Designing an antibody Fv against a globin

This site on a globin poses a problem of mixed chemistry. Its helices and loops set acidic side chains among nonpolar ones, so a binder must cover greasy surface without leaving nearby charges buried and unpartnered. Both the structures and the changes in binding described here are computed from modelled interfaces, and none is measured.

Target: MAMLYDEVGGSEFFVRLVDCFYEGVVQDIVLWPLYPDHDDLAGARERLTLFLIQYWGGPTTYSDERGHPRLRQRHFPFAIGELERDRWMLHMQAAVDECATDPNIHAQLTEYMTNAAQHMINR

Starting Fv: VH: EVQLVESGGGLVQPGRSLRLSCAASGFTFSKSNMHWVRQVPGKGLEWVSGITYDGSYTGYVKSVKGRFTISRDNAKNSLYLQMNSLRAEDTALYYCVKWSLYRRHSDDLNSWGQGTLVTVSS VL: DIQMTQSPSTLSASVGDRVTITCRASQSIINFLAWYQQKPGKAPKFLIYKASTLQRGTPSRFSGSGDGTEFSLTISSLQPDDFATYYCLEYDILSWTFGQGTKVEIK

Here is the predicted structure of the unmutated complex.
């Protein structure tokens, strides 16, 4: 079976998805303060993009450059509750709605992102 | 051209209900967050309620929470405000307001209708 | 809950004057602040967002500044069309708070 990475046309899809997501984040007074370095948005965008690429069957650049998956946990040093999870999902759902026109791809990404958002809660 | 046309205002007695509608055109309604804002004639602006583009989340000013319900029908390009248990202090001109979150969709980030008057009086 | 306080409530000025209106938030809103102009009988007109970004069509004599809790709207040379009431708005996706307004009147 083809991996979702190949079905969406590779890395460019995930770059666009993450760009759409961050367009919302930088305008959200609930989420924007949670990002530790507003000058390092390019780094945050790259980390999420590379993670999603690898997760969906693309190049393993994320693991090759960052080591163990536990490094990803260091990017949420703040308390994440239901409000923050909902805002994260709001912007990610909007990005999925914009980028994923195929209903099957849309459903797979929505399911994954919903579960990912729930796992972000740490209080 | 963005157009927002409110309707459903009128004179009602305290304790009664009223439903406002807003017909939207000239933009992709289903990609825009929407709000109701009210203004007593000669007074300032007060935000009443907001709803996200897909209807998943809503917000209300404290004074209307539990009495008013915002909703949208994206197939009909329509925004609604169900107002129950109306009080004299709800008397105002009610505006339908568009706020587009994403600049990539952005001919106009923000647009207002002309309002519909609600008068709550014995 | 965020409180937005505008000052002054009323300002008298002449054509050509430099006018500054201030808006104070009860807690940091970073730069999530907009400015509106409203004339009697009309819907509010969107002027500025993100504290300092002019909306398309806003005359260049308008400028916004500030971040955190202190914000200003400046009209560099007041024109006859600028006599109106001005509102600041703190905006969040699901909750908005307006200032009480500043009426700019002819002296």
């Amino acid at each position: 079976m083809a991996m979702l990475y190949d079905e969406v046309g590779g890395s460019e899809f995930f770059v666009r998805l993450v760009d759409c997501f961050y367009e919302g984040v930088v305008q959200d007074i609930v989420l924007w303060p949670l990002y530790p370095d507003h000058d390092d948005l390019a780094g945050a965008r790259e980390r999420l993009t590379l993670f999603l690429i690898q997760y969906w069957g693309g190049p393993t650049t994320y693991s090759d450059e960052r080591g163990h998956p536990r490094l990803r946990q260091r990017h949420f040093p703040f308390a994440i509750g239901e409000l923050e999870r909902d805002r994260w999902m709001l912007h990610m759902q909007a990005a999925v709605d914009e980028c994923a026109t195929d209903p099957n791809i849309h459903a797979q990404l929505t399911e994954y992102m919903t579960n990912a958002a729930q796992h972000m809660i740490n209080r | 051209e963005v157009q927002l046309v409110e309707s459903g205002g009128g004179l009602v007695q305290p304790g009664r209900s009223l439903r406002l509608s807003c017909a939207a055109s000239g933009f992709t309604f289903s990609k825009s967050n929407m709000h109701w804002v009210r203004q007593v004639p000669g007074k300032g602006l007060e935000w009443v309620s907001g709803i996200t583009y897909d209807g998943s989340y809503t917000g209300y000013v404290k004074s209307v929470k539990g009495r008013f319900t915002i909703s949208r029908d994206n197939a009909k390009n329509s925004l609604y405000l169900q107002m129950n248990s109306l009080r004299a202090e709800d008397t105002a001109l009610y505006y339908c307001v568009k706020w587009s979150l994403y600049r990539r969709h952005s001919d106009d980030l923000n647009s207002w209708g002309q309002g519909t008057l609600v008068t709550v009086s014995s | 809950d965020i409180q937005m306080t505008q000052s002054p409530s009323t300002l008298s000025a002449s054509v050509g004057d430099r006018v500054t209106i201030t808006c104070r938030a009860s807690q940091s809103i970073i730069n999530f602040l907009a400015w509106y102009q409203q004339k009697p009988g009309k819907a509010p007109k969107f002027l500025i967002y993100k504290a300092s970004t002019l909306q398309r069509g806003t005359p260049s004599r308008f400028s916004g500044s500030g971040d955190g809790t202190e914000f200003s709207l400046t009209i560099s040379s007041l024109q006859p069309d600028d006599f109106a009431t001005y509102y600041c708005l703190e905006y969040d996706i699901l909750s908005w708070t307006f200032g009480q307004g500043t009426k700019v009147e002819i002296k």

H: and L: mark the antibody's heavy and light chains, and unprefixed residues belong to the globin. Numbering is sequential along each chain. Each design is built on and compared with the working design, the best so far, which is initially the starting Fv. Mutations carry forward only when a design replaces it.

The first design is H:Tyr53Trp/L:Phe32Leu/L:Lys50Leu. In CDR-H2, H:Tyr53 rests on Leu90 and Ala94 and hydrogen-bonds to Asp97 and the Ala94 backbone. In CDR-L1, L:Phe32 covers Val26 through Ile29 and Trp32, while L:Lys50 grazes Gln27. The result is a much poorer predicted binder, with no reliable pose. Losing the tyrosine hydroxyl may matter, though any of the mutations could contribute.

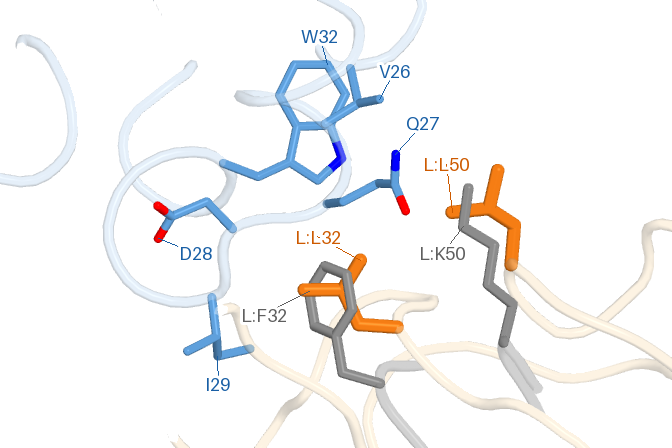
L:Phe32Leu and L:Lys50Leu near Val26 through Ile29 and Trp32, with old side chains gray, new ones orange and target residues blue. Dashes in these pictures mark polar contacts in a single prediction; only those that persist from model to model count as bonds in the text.

L:Ile30Thr/L:Ile93Arg replaces one isoleucine lying against Trp32 and Pro33 and another, in CDR-L3, against Asp28, Arg87 and Leu90. This is a far poorer predicted binder that the model cannot place confidently. Threonine offers less nonpolar surface, and arginine might be repelled by Arg87.

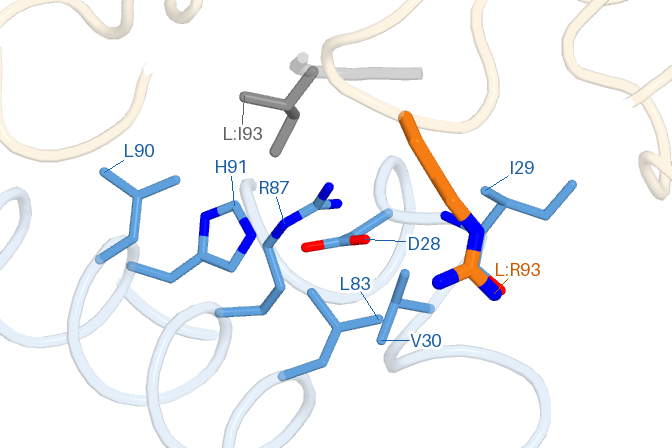
L:Ile93Arg overlaid on the earlier pose, near Asp28, Arg87 and Leu90.

H:Tyr53Trp/L:Phe32Tyr enlarges both the ring bonded to Asp97 and the ring covering Val26 through Ile29. Again the design is a much poorer predicted binder without a dependable pose. Tryptophan may be unable to reproduce the tyrosine's hydrogen bonds, or the added light-chain hydroxyl may lack room.

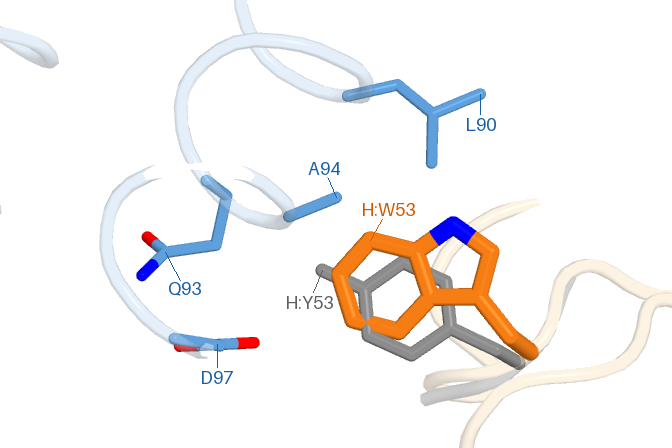
H:Tyr53Trp overlaid on the earlier pose, beside Leu90, Ala94 and Asp97.

In H:His105Tyr/L:Phe32Ser, the outgoing CDR-H3 histidine hydrogen-bonds to Glu98, and the phenylalanine covers the stretch around Gln27. A far poorer predicted binder results, and its placement is uncertain. Serine probably leaves nonpolar surface uncovered, while tyrosine may overshoot the histidine's bonding position.

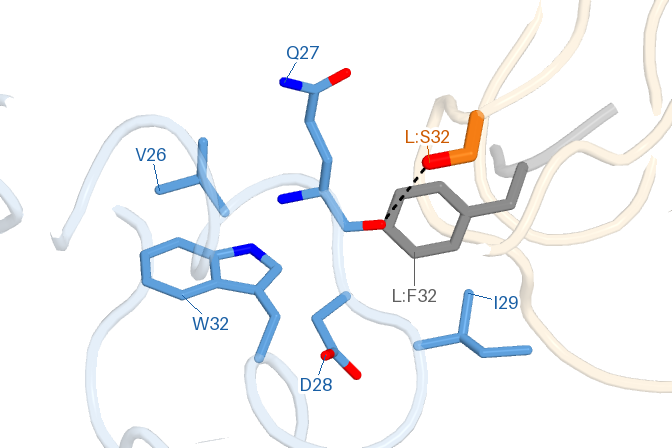
L:Phe32Ser with Val26 through Ile29 and Trp32.

H:Tyr57Lys/H:His105Asn removes a ring lying over Asp86 and Leu90, along with the histidine bonded to Glu98. The pair gives a much poorer predicted binder and no trustworthy pose. Lysine could in principle pair with Asp86, but it may cover Leu90 badly, and asparagine may fall short of Glu98.

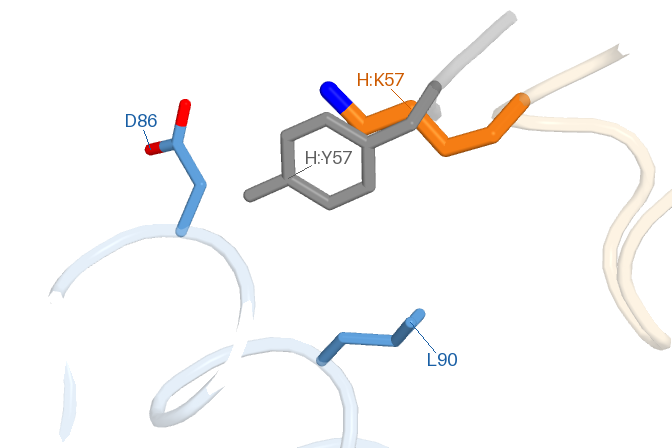
H:Tyr57Lys beside Asp86 and Leu90.

H:Tyr53Trp/H:Tyr102Leu/H:Arg104Tyr changes the Asp97 partner and part of CDR-H3. There, H:Tyr102 sits against Glu23, Gly24 and Ala94, while H:Arg104 touches Cys20 and forms salt bridges with Glu23 and Glu98. It is a far poorer predicted binder, with no settled pose. Removing a positive charge from between the glutamates is one plausible cost.

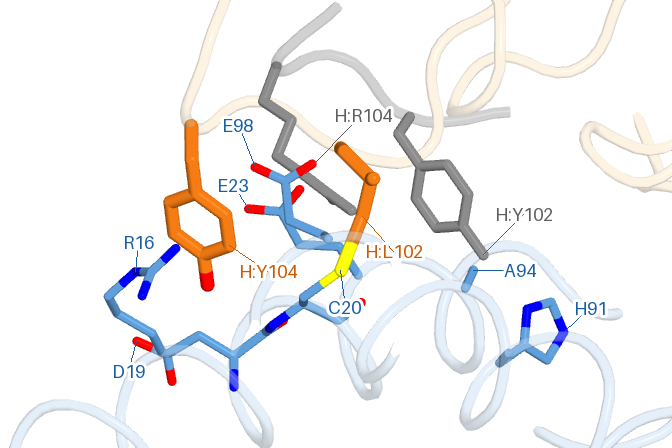
H:Tyr102Leu and H:Arg104Tyr among Cys20, Glu23, Ala94 and Glu98.

H:Tyr102Phe/L:Phe32Asn/L:Asp92Leu alters the rings over Gly24 and Gln27, plus an aspartate that touches Ile29 and pairs with Arg87 despite lying near Asp28. The model rates it a much poorer predicted binder and cannot position it reliably. Leucine cannot keep the salt bridge, and asparagine may be too polar beside Ile29.

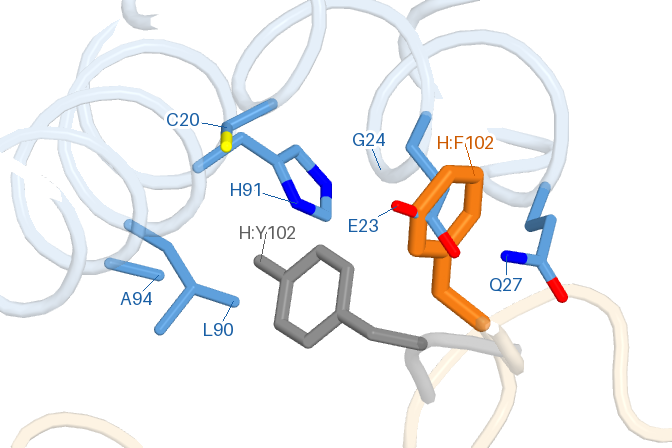
H:Tyr102Phe overlaid on the earlier pose, near Glu23, Gly24 and Ala94.

H:Tyr53Asn/H:Tyr57Phe/L:Leu94Glu changes both tyrosines on Leu90 and a leucine that only brushes Arg87. This too is a far poorer predicted binder with an unresolved pose. Asparagine probably cannot both cover Leu90 and reach Asp97, and any attraction between the new glutamate and Arg87 fails to rescue the design.

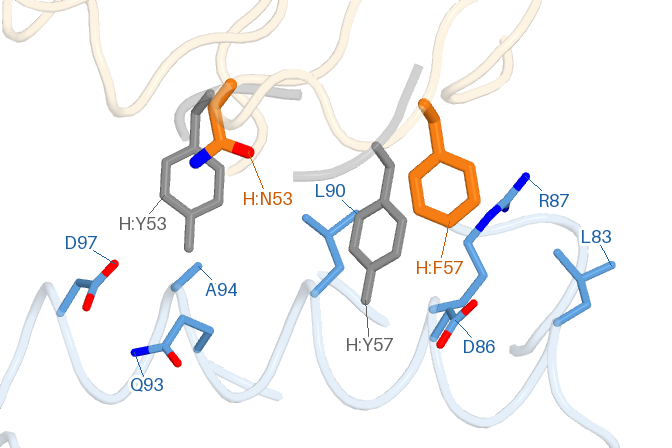
H:Tyr57Phe and H:Tyr53Asn along Asp86, Leu90, Ala94 and Asp97.

H:Tyr102Phe/L:Phe32Leu takes the hydroxyl off the ring against Glu23, Gly24 and Ala94, and shrinks the side chain covering Val26 through Ile29 and Trp32. It is a better predicted binder and becomes the working design. H:Phe102 now lies against Cys20, Glu23, Ala94 and Glu98, and L:Leu32 keeps Gln27 and Ile29. H:Trp99 gains a hydrogen bond to Gln27, L:Asp92 gains one to the Ile29 backbone, and L:Ile30 reaches His38. Meanwhile L:Ile29 leaves the target's Ile29, and L:Ile93 leaves Leu90.

The trimmed side chains may let the loops settle differently, though neither can be credited alone. Both appeared earlier in poorer predicted binders, so the accompanying mutations evidently matter.

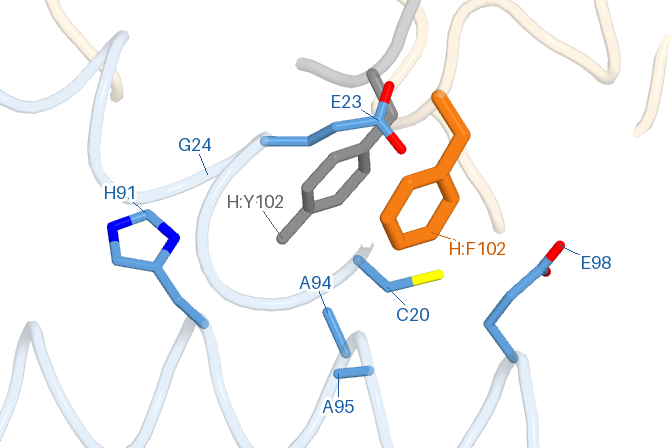
H:Tyr102Phe with Cys20, Glu23, Ala94 and Glu98.

H:Phe102Tyr/L:Ile29Pro/L:Asp92Ala restores the hydroxyl to the ring near Cys20, replaces an isoleucine that grazes the target's Ile29, and removes the aspartate bonded to Arg87 and the Ile29 backbone. The outcome is a much poorer predicted binder lacking a credible pose. Alanine can make neither side-chain bond, and proline may distort CDR-L1.

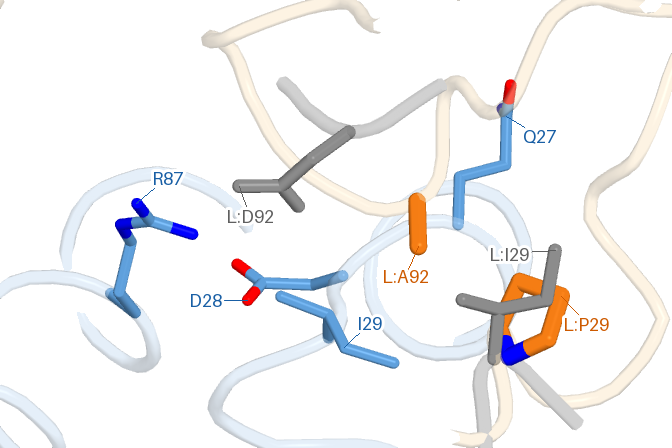
L:Asp92Ala and L:Ile29Pro overlaid on the earlier pose, near Asp28, Ile29 and Arg87.

In H:Lys31Arg/L:Ile30Trp/L:Tyr91Gln, the CDR-H1 lysine pairs with Glu98, the isoleucine touches Trp32, Pro33 and His38, and the tyrosine skims Gln27. A better predicted binder emerges, and these mutations all join the working design. H:Arg31 keeps the salt bridge, lies against Asp97 and hydrogen-bonds to its backbone. L:Trp30 spans Ile29, Pro33 and His38, L:Ile29 regains the target's Ile29, and L:Gln91 remains marginal. Arginine's branched head and tryptophan's broad face plausibly engage more of the site, but their shares cannot be separated.

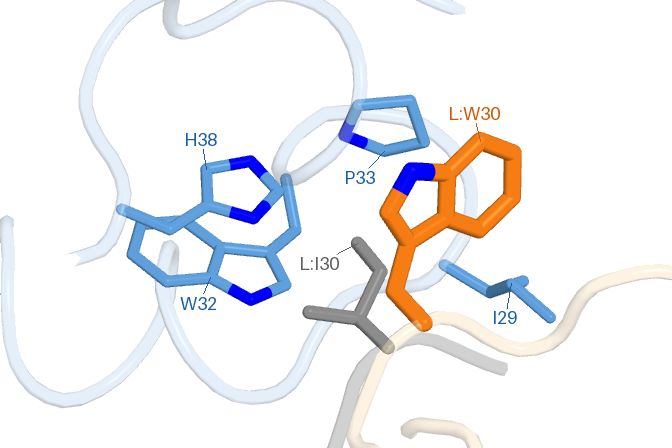
L:Ile30Trp with Ile29, Trp32, Pro33 and His38.

H:Ser56Thr/H:Arg103Lys/L:Ile29Pro replaces a serine at the edge of Leu90, an arginine whose backbone bonds to Glu23, and the isoleucine against the target's Ile29. This is a poorer predicted binder. H:Lys103 preserves the backbone bond and L:Leu32 gains Asp28, but H:Thr56 makes no lasting contact and L:Pro29 hardly reaches Ile29. That thinner nonpolar contact may explain the decline.

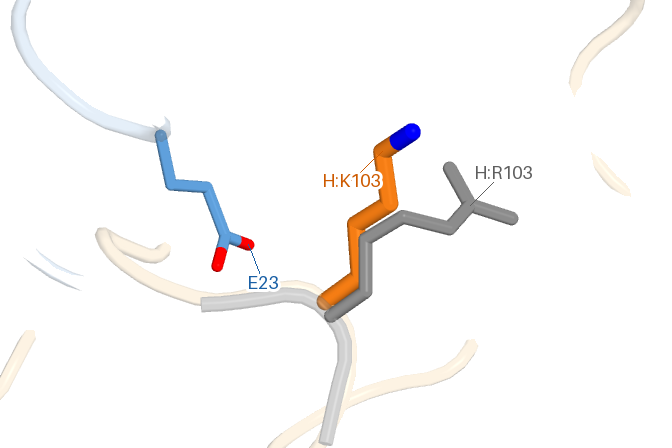
H:Arg103Lys beside Glu23.

H:Arg104Asn/L:Ile93Gln exchanges the arginine bridging Glu23 and Glu98, and an isoleucine now against Gln27, Asp28 and His91, for neutral amides. The design is a far poorer predicted binder, with no convincing pose. Lost charge pairing is a likely cause, although the isoleucine's packing may also count.

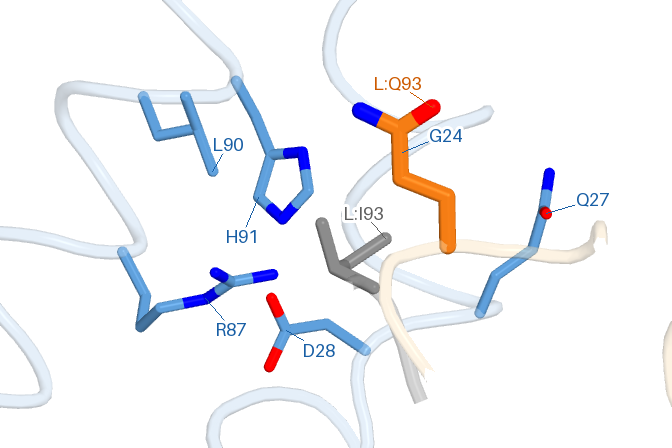
L:Ile93Gln near Gln27, Asp28 and His91.

H:Thr52Gly/H:Arg104Val/L:Leu32Lys replaces a threonine on Leu90, the same bridging arginine, and the leucine on Gln27 and Ile29. It yields a much poorer predicted binder in a shifted pose. H:Val104 touches Asp19, Cys20 and Glu23 without salt bridges, and neither H:Gly52 nor L:Lys32 holds a steady contact. H:Arg31, H:Tyr53 and H:Trp99 lose their hydrogen bonds to the Asp97 backbone, the Ala94 backbone and Gln27, respectively. The replaced residues probably help position their neighbours too.

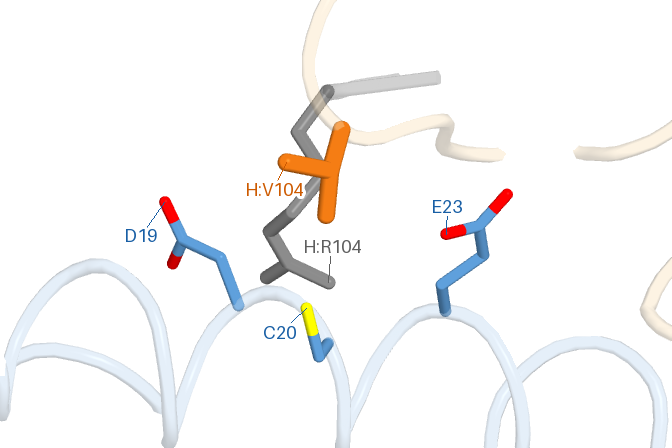
H:Arg104Val by Asp19, Cys20 and Glu23, with the earlier binder overlaid on the new pose.

H:Arg31Lys/H:Leu101Ser/H:His105Met changes the arginine holding Asp97 and Glu98, a leucine lightly touching Glu23, Gln27 and Ala94, and the histidine bonded to Glu98. Here the Fv is a far poorer predicted binder and cannot be placed with confidence. Lysine served in earlier working designs, so suspicion falls more on methionine, which cannot donate the hydrogen bond, or on serine's effect on the loop.

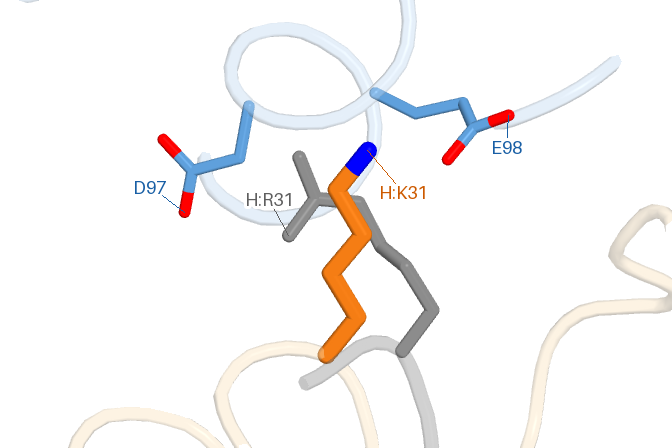
H:Arg31Lys next to Asp97 and Glu98.

H:Tyr53Asp/H:Leu101Arg replaces the tyrosine bonded to Ala94 and Asp97 and that same lightly engaged leucine. The result is a much poorer predicted binder. H:Asp53 scarcely meets Ala94, while H:Arg101 lies against it and bonds to the Leu90 backbone. H:Tyr57 gains a bond to the Asp86 backbone, L:Ile93 forms a backbone-to-backbone bond with Gln27, and L:Leu94 contacts Arg87. These additions apparently cannot offset losing the tyrosine's bonds and putting a negative charge near Asp97.

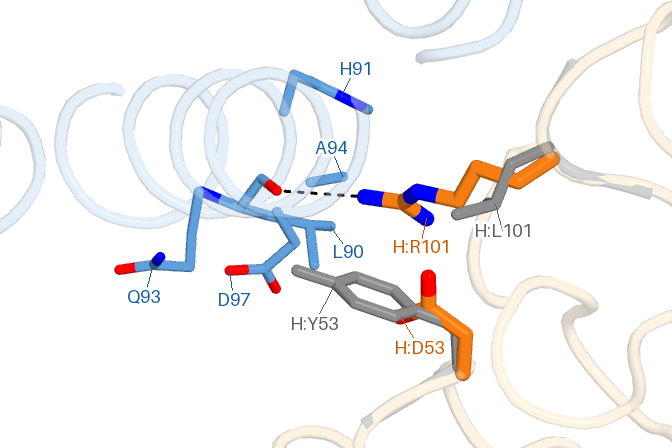
H:Leu101Arg and H:Tyr53Asp near Leu90, Ala94 and Asp97.

The best design overall carries H:Lys31Arg/H:Tyr102Phe/L:Ile30Trp/L:Phe32Leu/L:Tyr91Gln. It is a far better predicted binder than the starting Fv, and its interface is modelled with confidence.

Final Fv: VH: EVQLVESGGGLVQPGRSLRLSCAASGFTFSRSNMHWVRQVPGKGLEWVSGITYDGSYTGYVKSVKGRFTISRDNAKNSLYLQMNSLRAEDTALYYCVKWSLFRRHSDDLNSWGQGTLVTVSS VL: DIQMTQSPSTLSASVGDRVTITCRASQSIWNLLAWYQQKPGKAPKFLIYKASTLQRGTPSRFSGSGDGTEFSLTISSLQPDDFATYYCLEQDILSWTFGQGTKVEIK

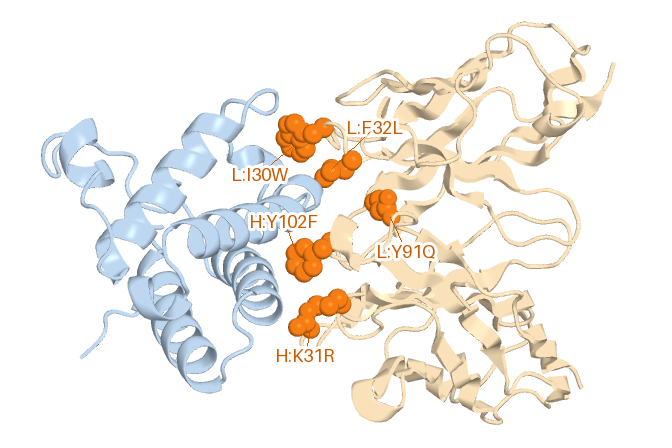
The final complex, with the globin pale blue, the Fv pale orange and side chains that differ from the start as orange spheres.

The predictions favor positive charges and hydrogen-bond donors along the acidic patch: H:Arg104 between Glu23 and Glu98, H:Arg31 at Asp97 and Glu98, H:His105 at Glu98, and H:Tyr53 at Ala94 and Asp97. Elsewhere they favor nonpolar side chains of fitting size, with H:Phe102 between Cys20 and Ala94, L:Leu32 on Gln27 and Ile29, L:Trp30 across Pro33 and His38, and L:Ile93 by His91. H:Thr52 and H:Tyr57 cover Leu90, H:Trp99 bonds to Gln27, and L:Asp92 pairs with Arg87.

The changes to avoid, by these predictions, are replacing H:Tyr53 or H:His105, removing the charge of H:Arg104 or L:Asp92, and putting a polar side chain in place of L:Leu32 or proline in place of L:Ile29. Every design changes several residues, so these preferences are inferred from combinations.